# Nanobody substitutions against archaeal ribosomal protein eL30

The starting design is a 123-residue nanobody whose CDR3 lies against a strand, the neighbouring helices and the C-terminal end of archaeal large ribosomal subunit protein eL30. All structures and binding effects here are computed, not measured. Numbering is sequential along each chain and follows no antibody scheme.

Target: MDIDRGIRVAVDTGNVILGSKRTIQSLKLGKGKLVVMASNIPEDLKEDIEYYAKLSEIPVYTHEGTSVELGSVCGKPFTVGALLIQDPGDSTILEMVG

Starting binder: QVQLQESGGGLVQPGGSLRLSCAASGFTFSWYAMNWVRQAPGEGREWVSSISWSGRITYYADSVKGRFTIARDNVKNTLYLLMDSLKSDDTAVYYCARARVYFGNGRGRYASWGQGTQVTVSS

Co-folded model of the target and the binder:
Amino acid sequence: MDIDRGIRVAVDTGNVILGSKRTIQSLKLGKGKLVVMASNIPEDLKEDIEYYAKLSEIPVYTHEGTSVELGSVCGKPFTVGALLIQDPGDSTILEMVG
Amino acid sequence: QVQLQESGGGLVQPGGSLRLSCAASGFTFSWYAMNWVRQAPGEGREWVSSISWSGRITYYADSVKGRFTIARDNVKNTLYLLMDSLKSDDTAVYYCARARVYFGNGRGRYASWGQGTQVTVSS
């Protein structure tokens, strides 16, 4: 199963926060299982995500696609700069990325 | 440019010991879980051991538990595998592999591999 399929299944069957600001807010509270960042995320947002993810020991996956492409992977008509998987549902993505 | 270079392999008799090293450069080593994977002639790759990004958590395949020890030095950017009580079944090319994610514990998809180091255990 590829990573994009794993992300989509998590969005469809689990509990996933979409958006960089919401992701950062949840990371500050130590919540979440995996962050996915788009390749074109602005540097200031990337740095905040990395800082708070490190403090909470939440793994970060850097997606190869842009925020437009990541939005499409999630099945959404809007861009997604980052997302936070809280519950992967039926997805095996947490095992895939480690 | 991510670079991983294994060393320390060689020819050793059963019951012997070896210490493998993996020198890492081109990335923030301390952010990534690291893995040892081996491939015997004519076989697929077999996961051997993992160590979390911080070094606090380690995992071992059942076939090597109690004989192998994984360690890392985040100051020197080096991963280690201490192999004791070696058996002929341990003969393989050993690779170090970097995890795909930051801040993980290992055992997931690997993003980068070294060139490998040959370990040969024969009587």

In CDR3, Val101 rests on target Pro59, Val60, Tyr61 and Val97, and Phe103 on target Glu50, Ala53, Lys54 and Val60. Binder Tyr102, Asn105 and Arg109 form backbone hydrogen bonds with target Val60, Gly98 and Met96, respectively. Trp31 in CDR1 meets target Glu50. In CDR2, Trp53 lies against target Lys54 and Glu57, and Arg56 forms a salt bridge with that glutamate.

Each mutant carries binder substitutions made on the parent, the best design up to that point.

1. Binding with p.Phe103Leu and p.Gly106Asn is predicted to worsen sharply. Leucine removes the ring lying against target Ala53 and Lys54, while asparagine adds a side chain where glycine grazes target Gly98. The mutant cannot be placed reliably, so its contacts are unknown.

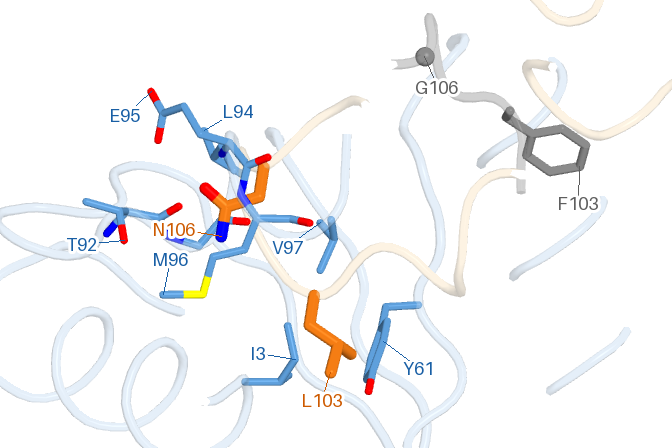
Substitutions p.Phe103Leu and p.Gly106Asn overlaid on the parent's pose, with old side chains gray, new ones orange and target residues, including Glu95, Met96 and Val97, blue. Each close-up shows one of several predicted models, with close polar atoms joined by dashes; the text counts only contacts that most of the models share.

2. Judged against the parent, p.Arg100Asn with p.Tyr102Val confers improved predicted binding. Binder Arg100 contacts target Tyr61 and the Thr62 backbone; asparagine instead hydrogen-bonds to the backbone of target Met96 and Gly98 and rests on Val97. Valine gives up tyrosine's contacts with target Glu50 but keeps the Val60 backbone bond, and binder Val101 gains contact with target Gly98. A closer hold on the target's C-terminal end may explain the gain. This mutant becomes the parent.

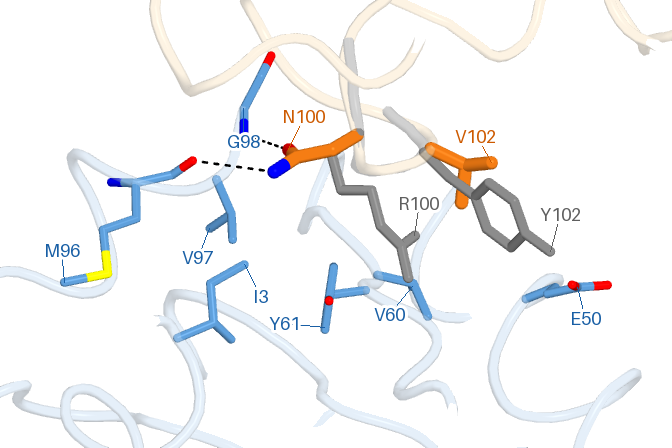
Substitutions p.Arg100Asn and p.Tyr102Val with target Glu50, Val60, Tyr61 and Met96 to Gly98.

3. If p.Val102Phe and p.Gly106Leu are introduced, binding is expected to weaken greatly. In the parent, these positions make backbone bonds with target Val60 and Gly98. Added bulk might disturb either, but there is no dependable pose to show it.

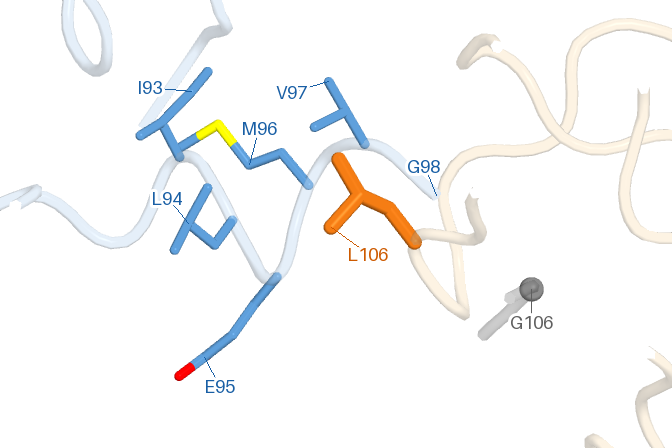
Substitution p.Gly106Leu overlaid on the parent's pose, beside target Ile93 to Gly98.

4. Introducing p.Ala99Ser and p.Gly106Arg greatly decreases predicted affinity. Binder Ala99 only brushes target Gly98, whereas Gly106 hydrogen-bonds to it. A long side chain may not fit where glycine approaches so closely, although the mutant's placement is uncertain.

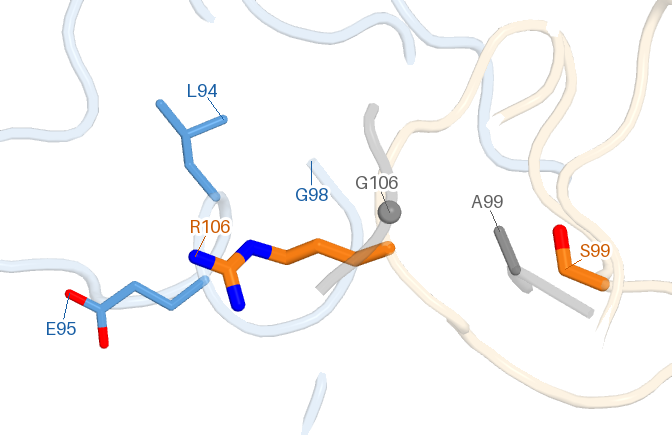
Substitutions p.Ala99Ser and p.Gly106Arg with target Leu94, Glu95 and Gly98.

5. Modelled binding with p.Trp31Thr and p.Asn100Trp is far worse. Threonine loses the steady contact with target Glu50. The new tryptophan lies against target Ile3 and Tyr61 without asparagine's hydrogen bonds, and binder Val101 loses target Gly98. The new hydrophobic packing apparently fails to repay these losses.

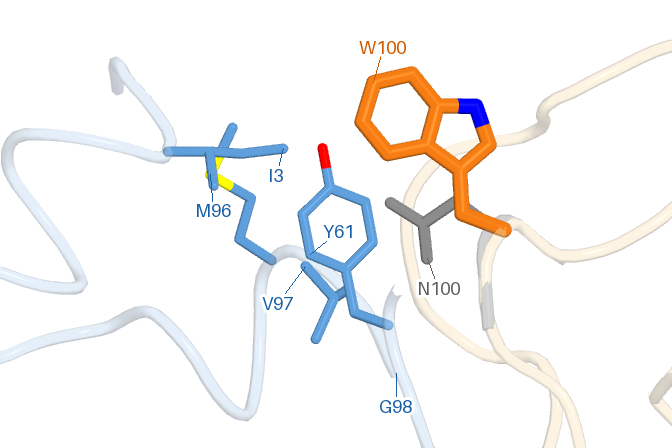
Substitution p.Asn100Trp with target Ile3, Tyr61 and Met96 to Gly98.

6. Compared with the parent, p.Gly108Ala with p.Arg109Lys confers much weaker predicted binding. Alanine meets target Val97, and lysine reaches target Ile3 and forms a salt bridge with Glu64. However, arginine's bonds to the backbone of target Met1 and Met96 disappear. Binder Asn100 and Val101 also lose target Gly98, and the valine loses target Val60, suggesting that even conservative changes can shift the loop.

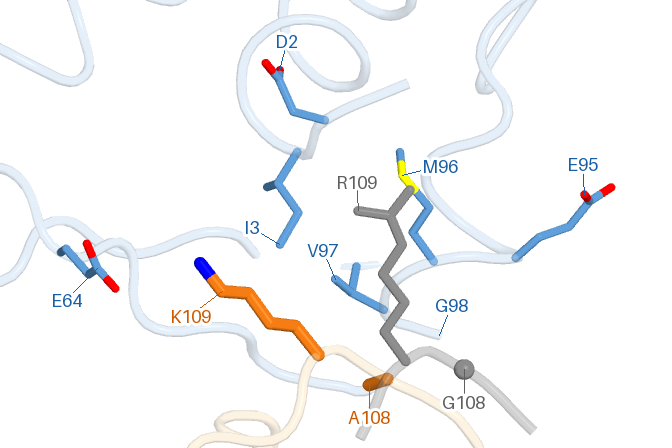
Substitutions p.Gly108Ala and p.Arg109Lys with target Ile3, Glu64, Met96 and Val97.

7. If p.Trp31Glu and p.Phe103Met are introduced, binding is predicted to fall steeply. Both remove aromatic rings that touch target Glu50, and the new glutamate could repel that residue. No trustworthy pose is available to check this.

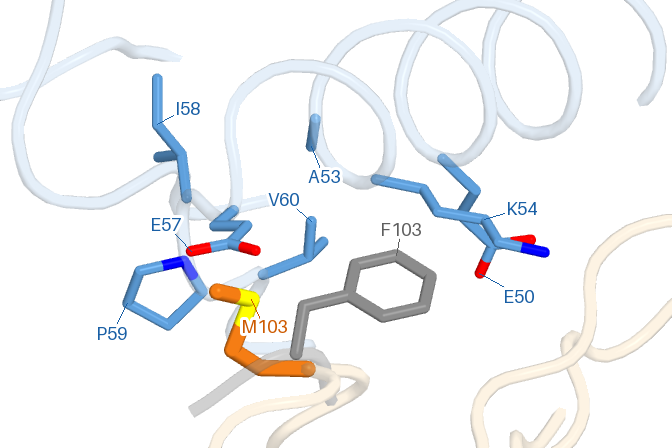
Substitution p.Phe103Met with target Glu50, Ala53, Lys54 and Val60.

8. Introducing p.Val102His and p.Asn105Arg decreases computed affinity. Histidine keeps the backbone bond to target Val60 and trades valine's packing there for a hydrogen bond to target Glu50. Arginine turns a glancing contact with target Gly98 into a backbone bond. These contacts do not readily explain the decline.

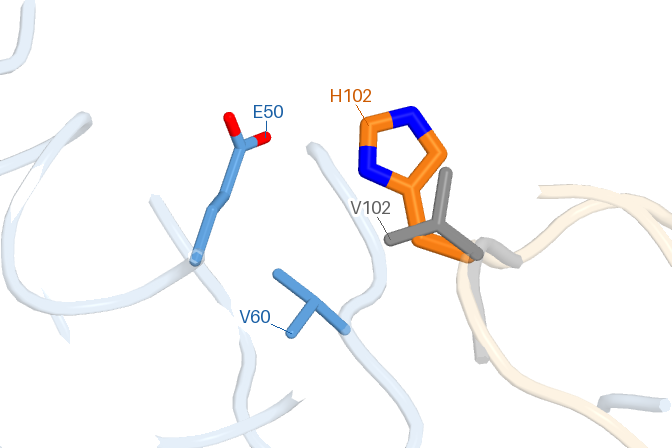
Substitution p.Val102His with target Glu50 and Val60.

9. Predicted binding with p.Phe103Leu and p.Gly106Ala worsens greatly. Leucine is hydrophobic but lacks the flat face that phenylalanine offers the target helix, and even a methyl group might hinder the backbone bond to target Gly98. The complex is too uncertain to show whether either happens.

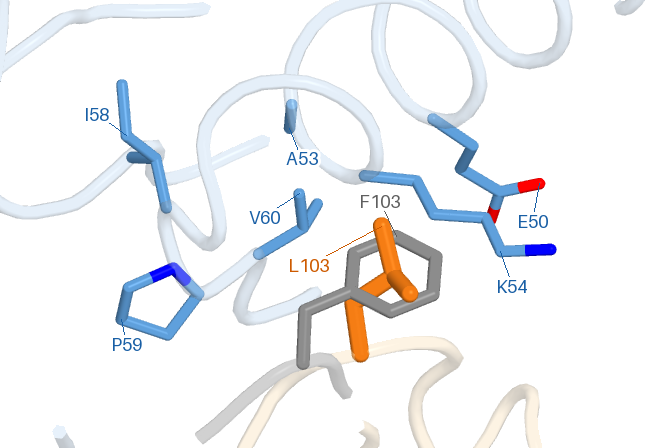
Substitution p.Phe103Leu with target Glu50, Ala53, Lys54 and Val60.

10. Judged against the parent, p.Trp31Gln with p.Gly108Met confers greatly diminished modelled binding. The ring against target Glu50 is gone, and a long side chain replaces a glycine that skims target Glu95 to Gly98. Lost packing and crowding are both plausible, but the mutant has no reliable placement.

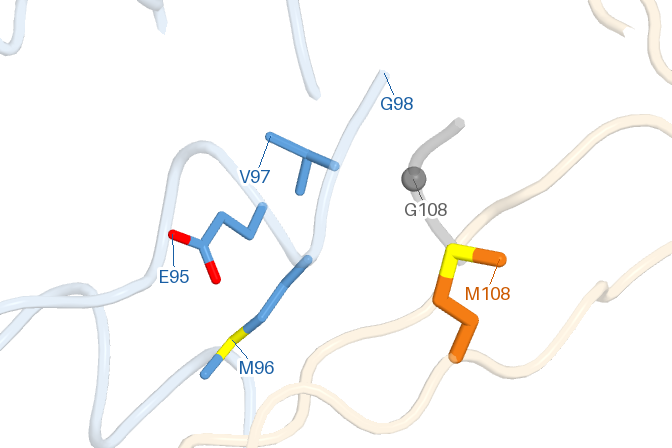
Substitution p.Gly108Met overlaid on the parent's pose, beside target Glu95 to Gly98.

11. If p.Gly106Phe and p.Arg109Glu are introduced, binding is expected to become far weaker. The original residues make backbone bonds with target Gly98 and Met96. As with every earlier replacement of binder Gly106, no credible pose emerges, which casts more suspicion on losing glycine than on reversing the charge.

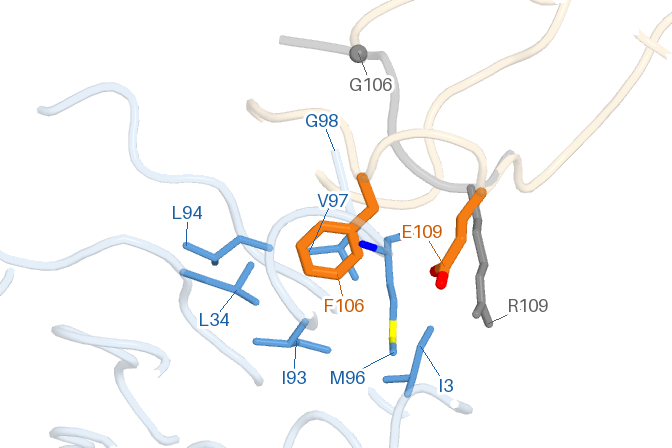
Substitutions p.Gly106Phe and p.Arg109Glu overlaid on the parent's pose, with target Ile3, Leu34 and Met96 to Gly98.

12. Introducing p.Arg56Trp and p.Arg109Val lowers predicted affinity. Tryptophan forfeits the salt bridge to target Glu57 and finds no lasting contact. Valine touches target Ile3 but loses the bonds to Met1 and Met96. Binder Asn100 and Val101 shed the same contacts as in mutant 6, again suggesting a displaced loop.

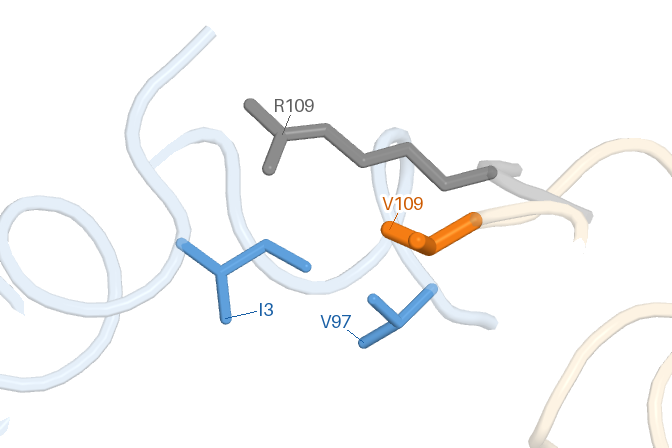
Substitution p.Arg109Val with target Ile3 and Val97, the parent overlaid on the mutant's pose.

13. Computed binding with p.Asn100Arg and p.Gly106Asn worsens sharply. Restoring arginine removes the asparagine that bonds to target Met96 and Gly98, and the glycine paired with Gly98 goes too. The hold on the target's end probably suffers, though the new contacts cannot be assigned.

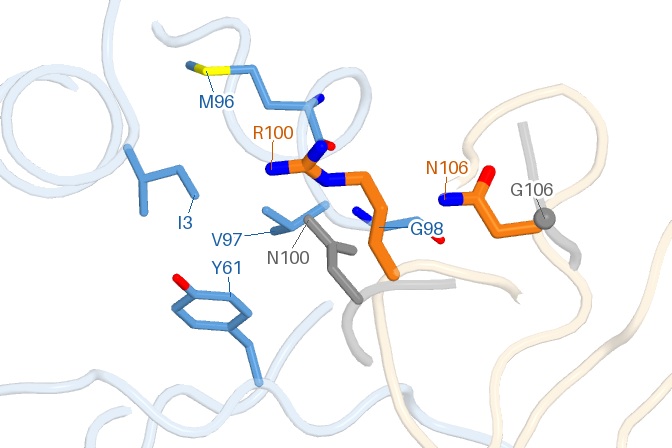
Substitutions p.Asn100Arg and p.Gly106Asn with target Ile3, Tyr61 and Met96 to Gly98.

14. Relative to the parent, p.Val101His with p.Phe103Tyr confers far poorer predicted binding. Both put larger, more polar side chains into the closely packed area around target Val60. A poor fit is a reasonable inference, but the pose is unresolved.

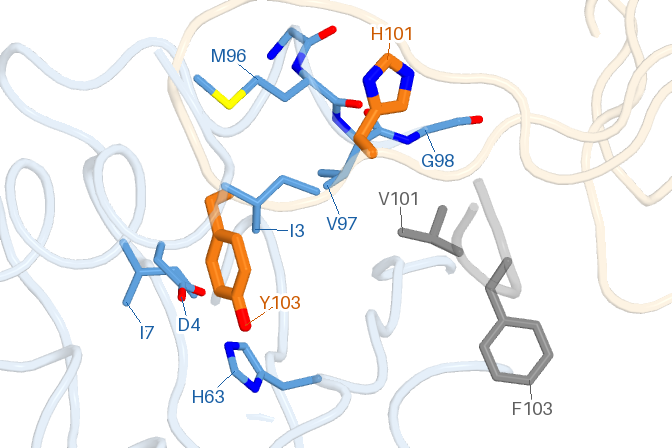
Substitutions p.Val101His and p.Phe103Tyr overlaid on the parent's pose, with target Ile3, Ile7, His63 and Val97.

15. If p.Val102Lys and p.Arg109Glu are introduced, binding is predicted to improve. Lysine keeps the backbone bond to target Val60 and lies along target Glu50, forming a salt bridge despite the like charge of target Lys46 nearby. Glutamate loses the bond to target Met1 but preserves both the backbone bond and the packing with Met96. The salt bridge plausibly helps, although neither substitution is tested alone. This mutant becomes the parent.

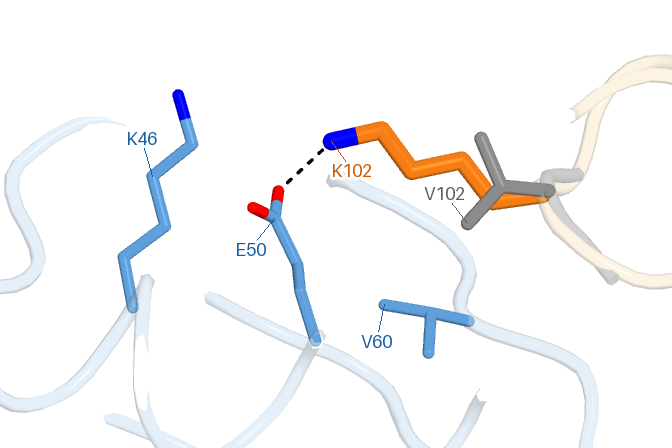
Substitution p.Val102Lys with target Lys46, Glu50 and Val60.

16. Introducing p.Trp31Phe and p.Gly108Pro greatly decreases modelled affinity. The smaller ring only grazes target Glu50 and Lys54, and proline hardly meets target Gly98. Binder Asn100 loses its bond to target Gly98, and binder Glu109 its bond to target Met96, perhaps because proline restricts the loop's backbone.

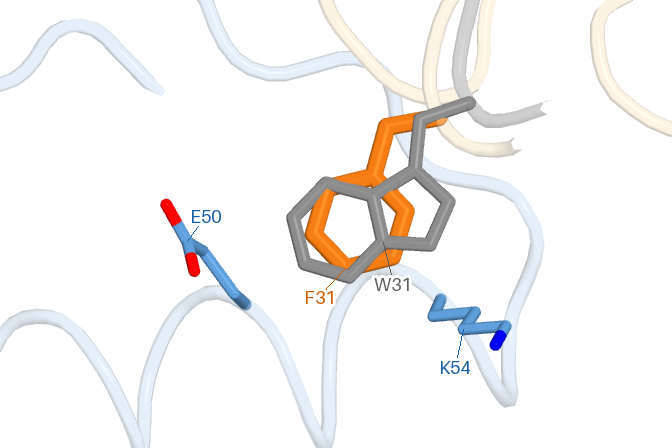
Substitution p.Trp31Phe with target Glu50 and Lys54.

The best design is mutant 15, which carries p.Arg100Asn, p.Tyr102Lys and p.Arg109Glu relative to the start. Its predicted binding is far better than the starting design's, and its interface is modelled with confidence.

Final binder: QVQLQESGGGLVQPGGSLRLSCAASGFTFSWYAMNWVRQAPGEGREWVSSISWSGRITYYADSVKGRFTIARDNVKNTLYLLMDSLKSDDTAVYYCARANVKFGNGRGEYASWGQGTQVTVSS

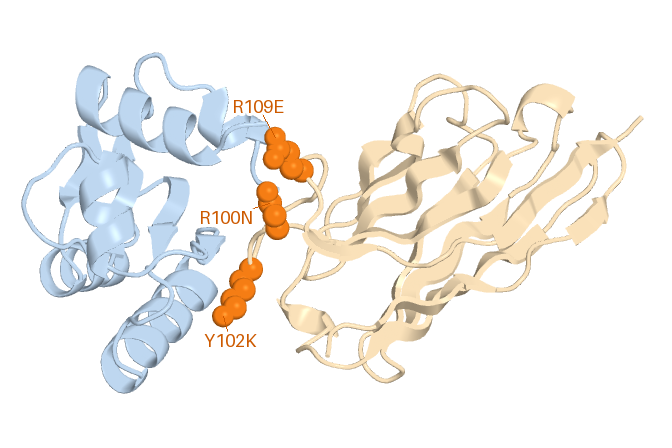
The whole final complex, with the target pale blue, the binder pale orange and side chains that differ from the start as orange spheres.

The predictions favor a CDR3 that pairs its backbone with target Val60, Met96 and Gly98, with hydrophobic Val101 and aromatic Phe103 providing the binder's central packing. Short, polar asparagine at binder position 100 suits the target's C-terminal backbone, and lysine at 102 complements target Glu50. At binder position 109, keeping the backbone bond to target Met96 appears to matter more than positive charge. Binder Trp31, Trp53 and Arg56 supply broad rings and a salt bridge alongside.

The predictions disfavor side chains at binder Gly106 or Gly108, replacement of Trp31 or Phe103, and new contacts gained at the expense of bonds to the target's backbone. Because all substitutions come in pairs, each of these preferences remains an inference.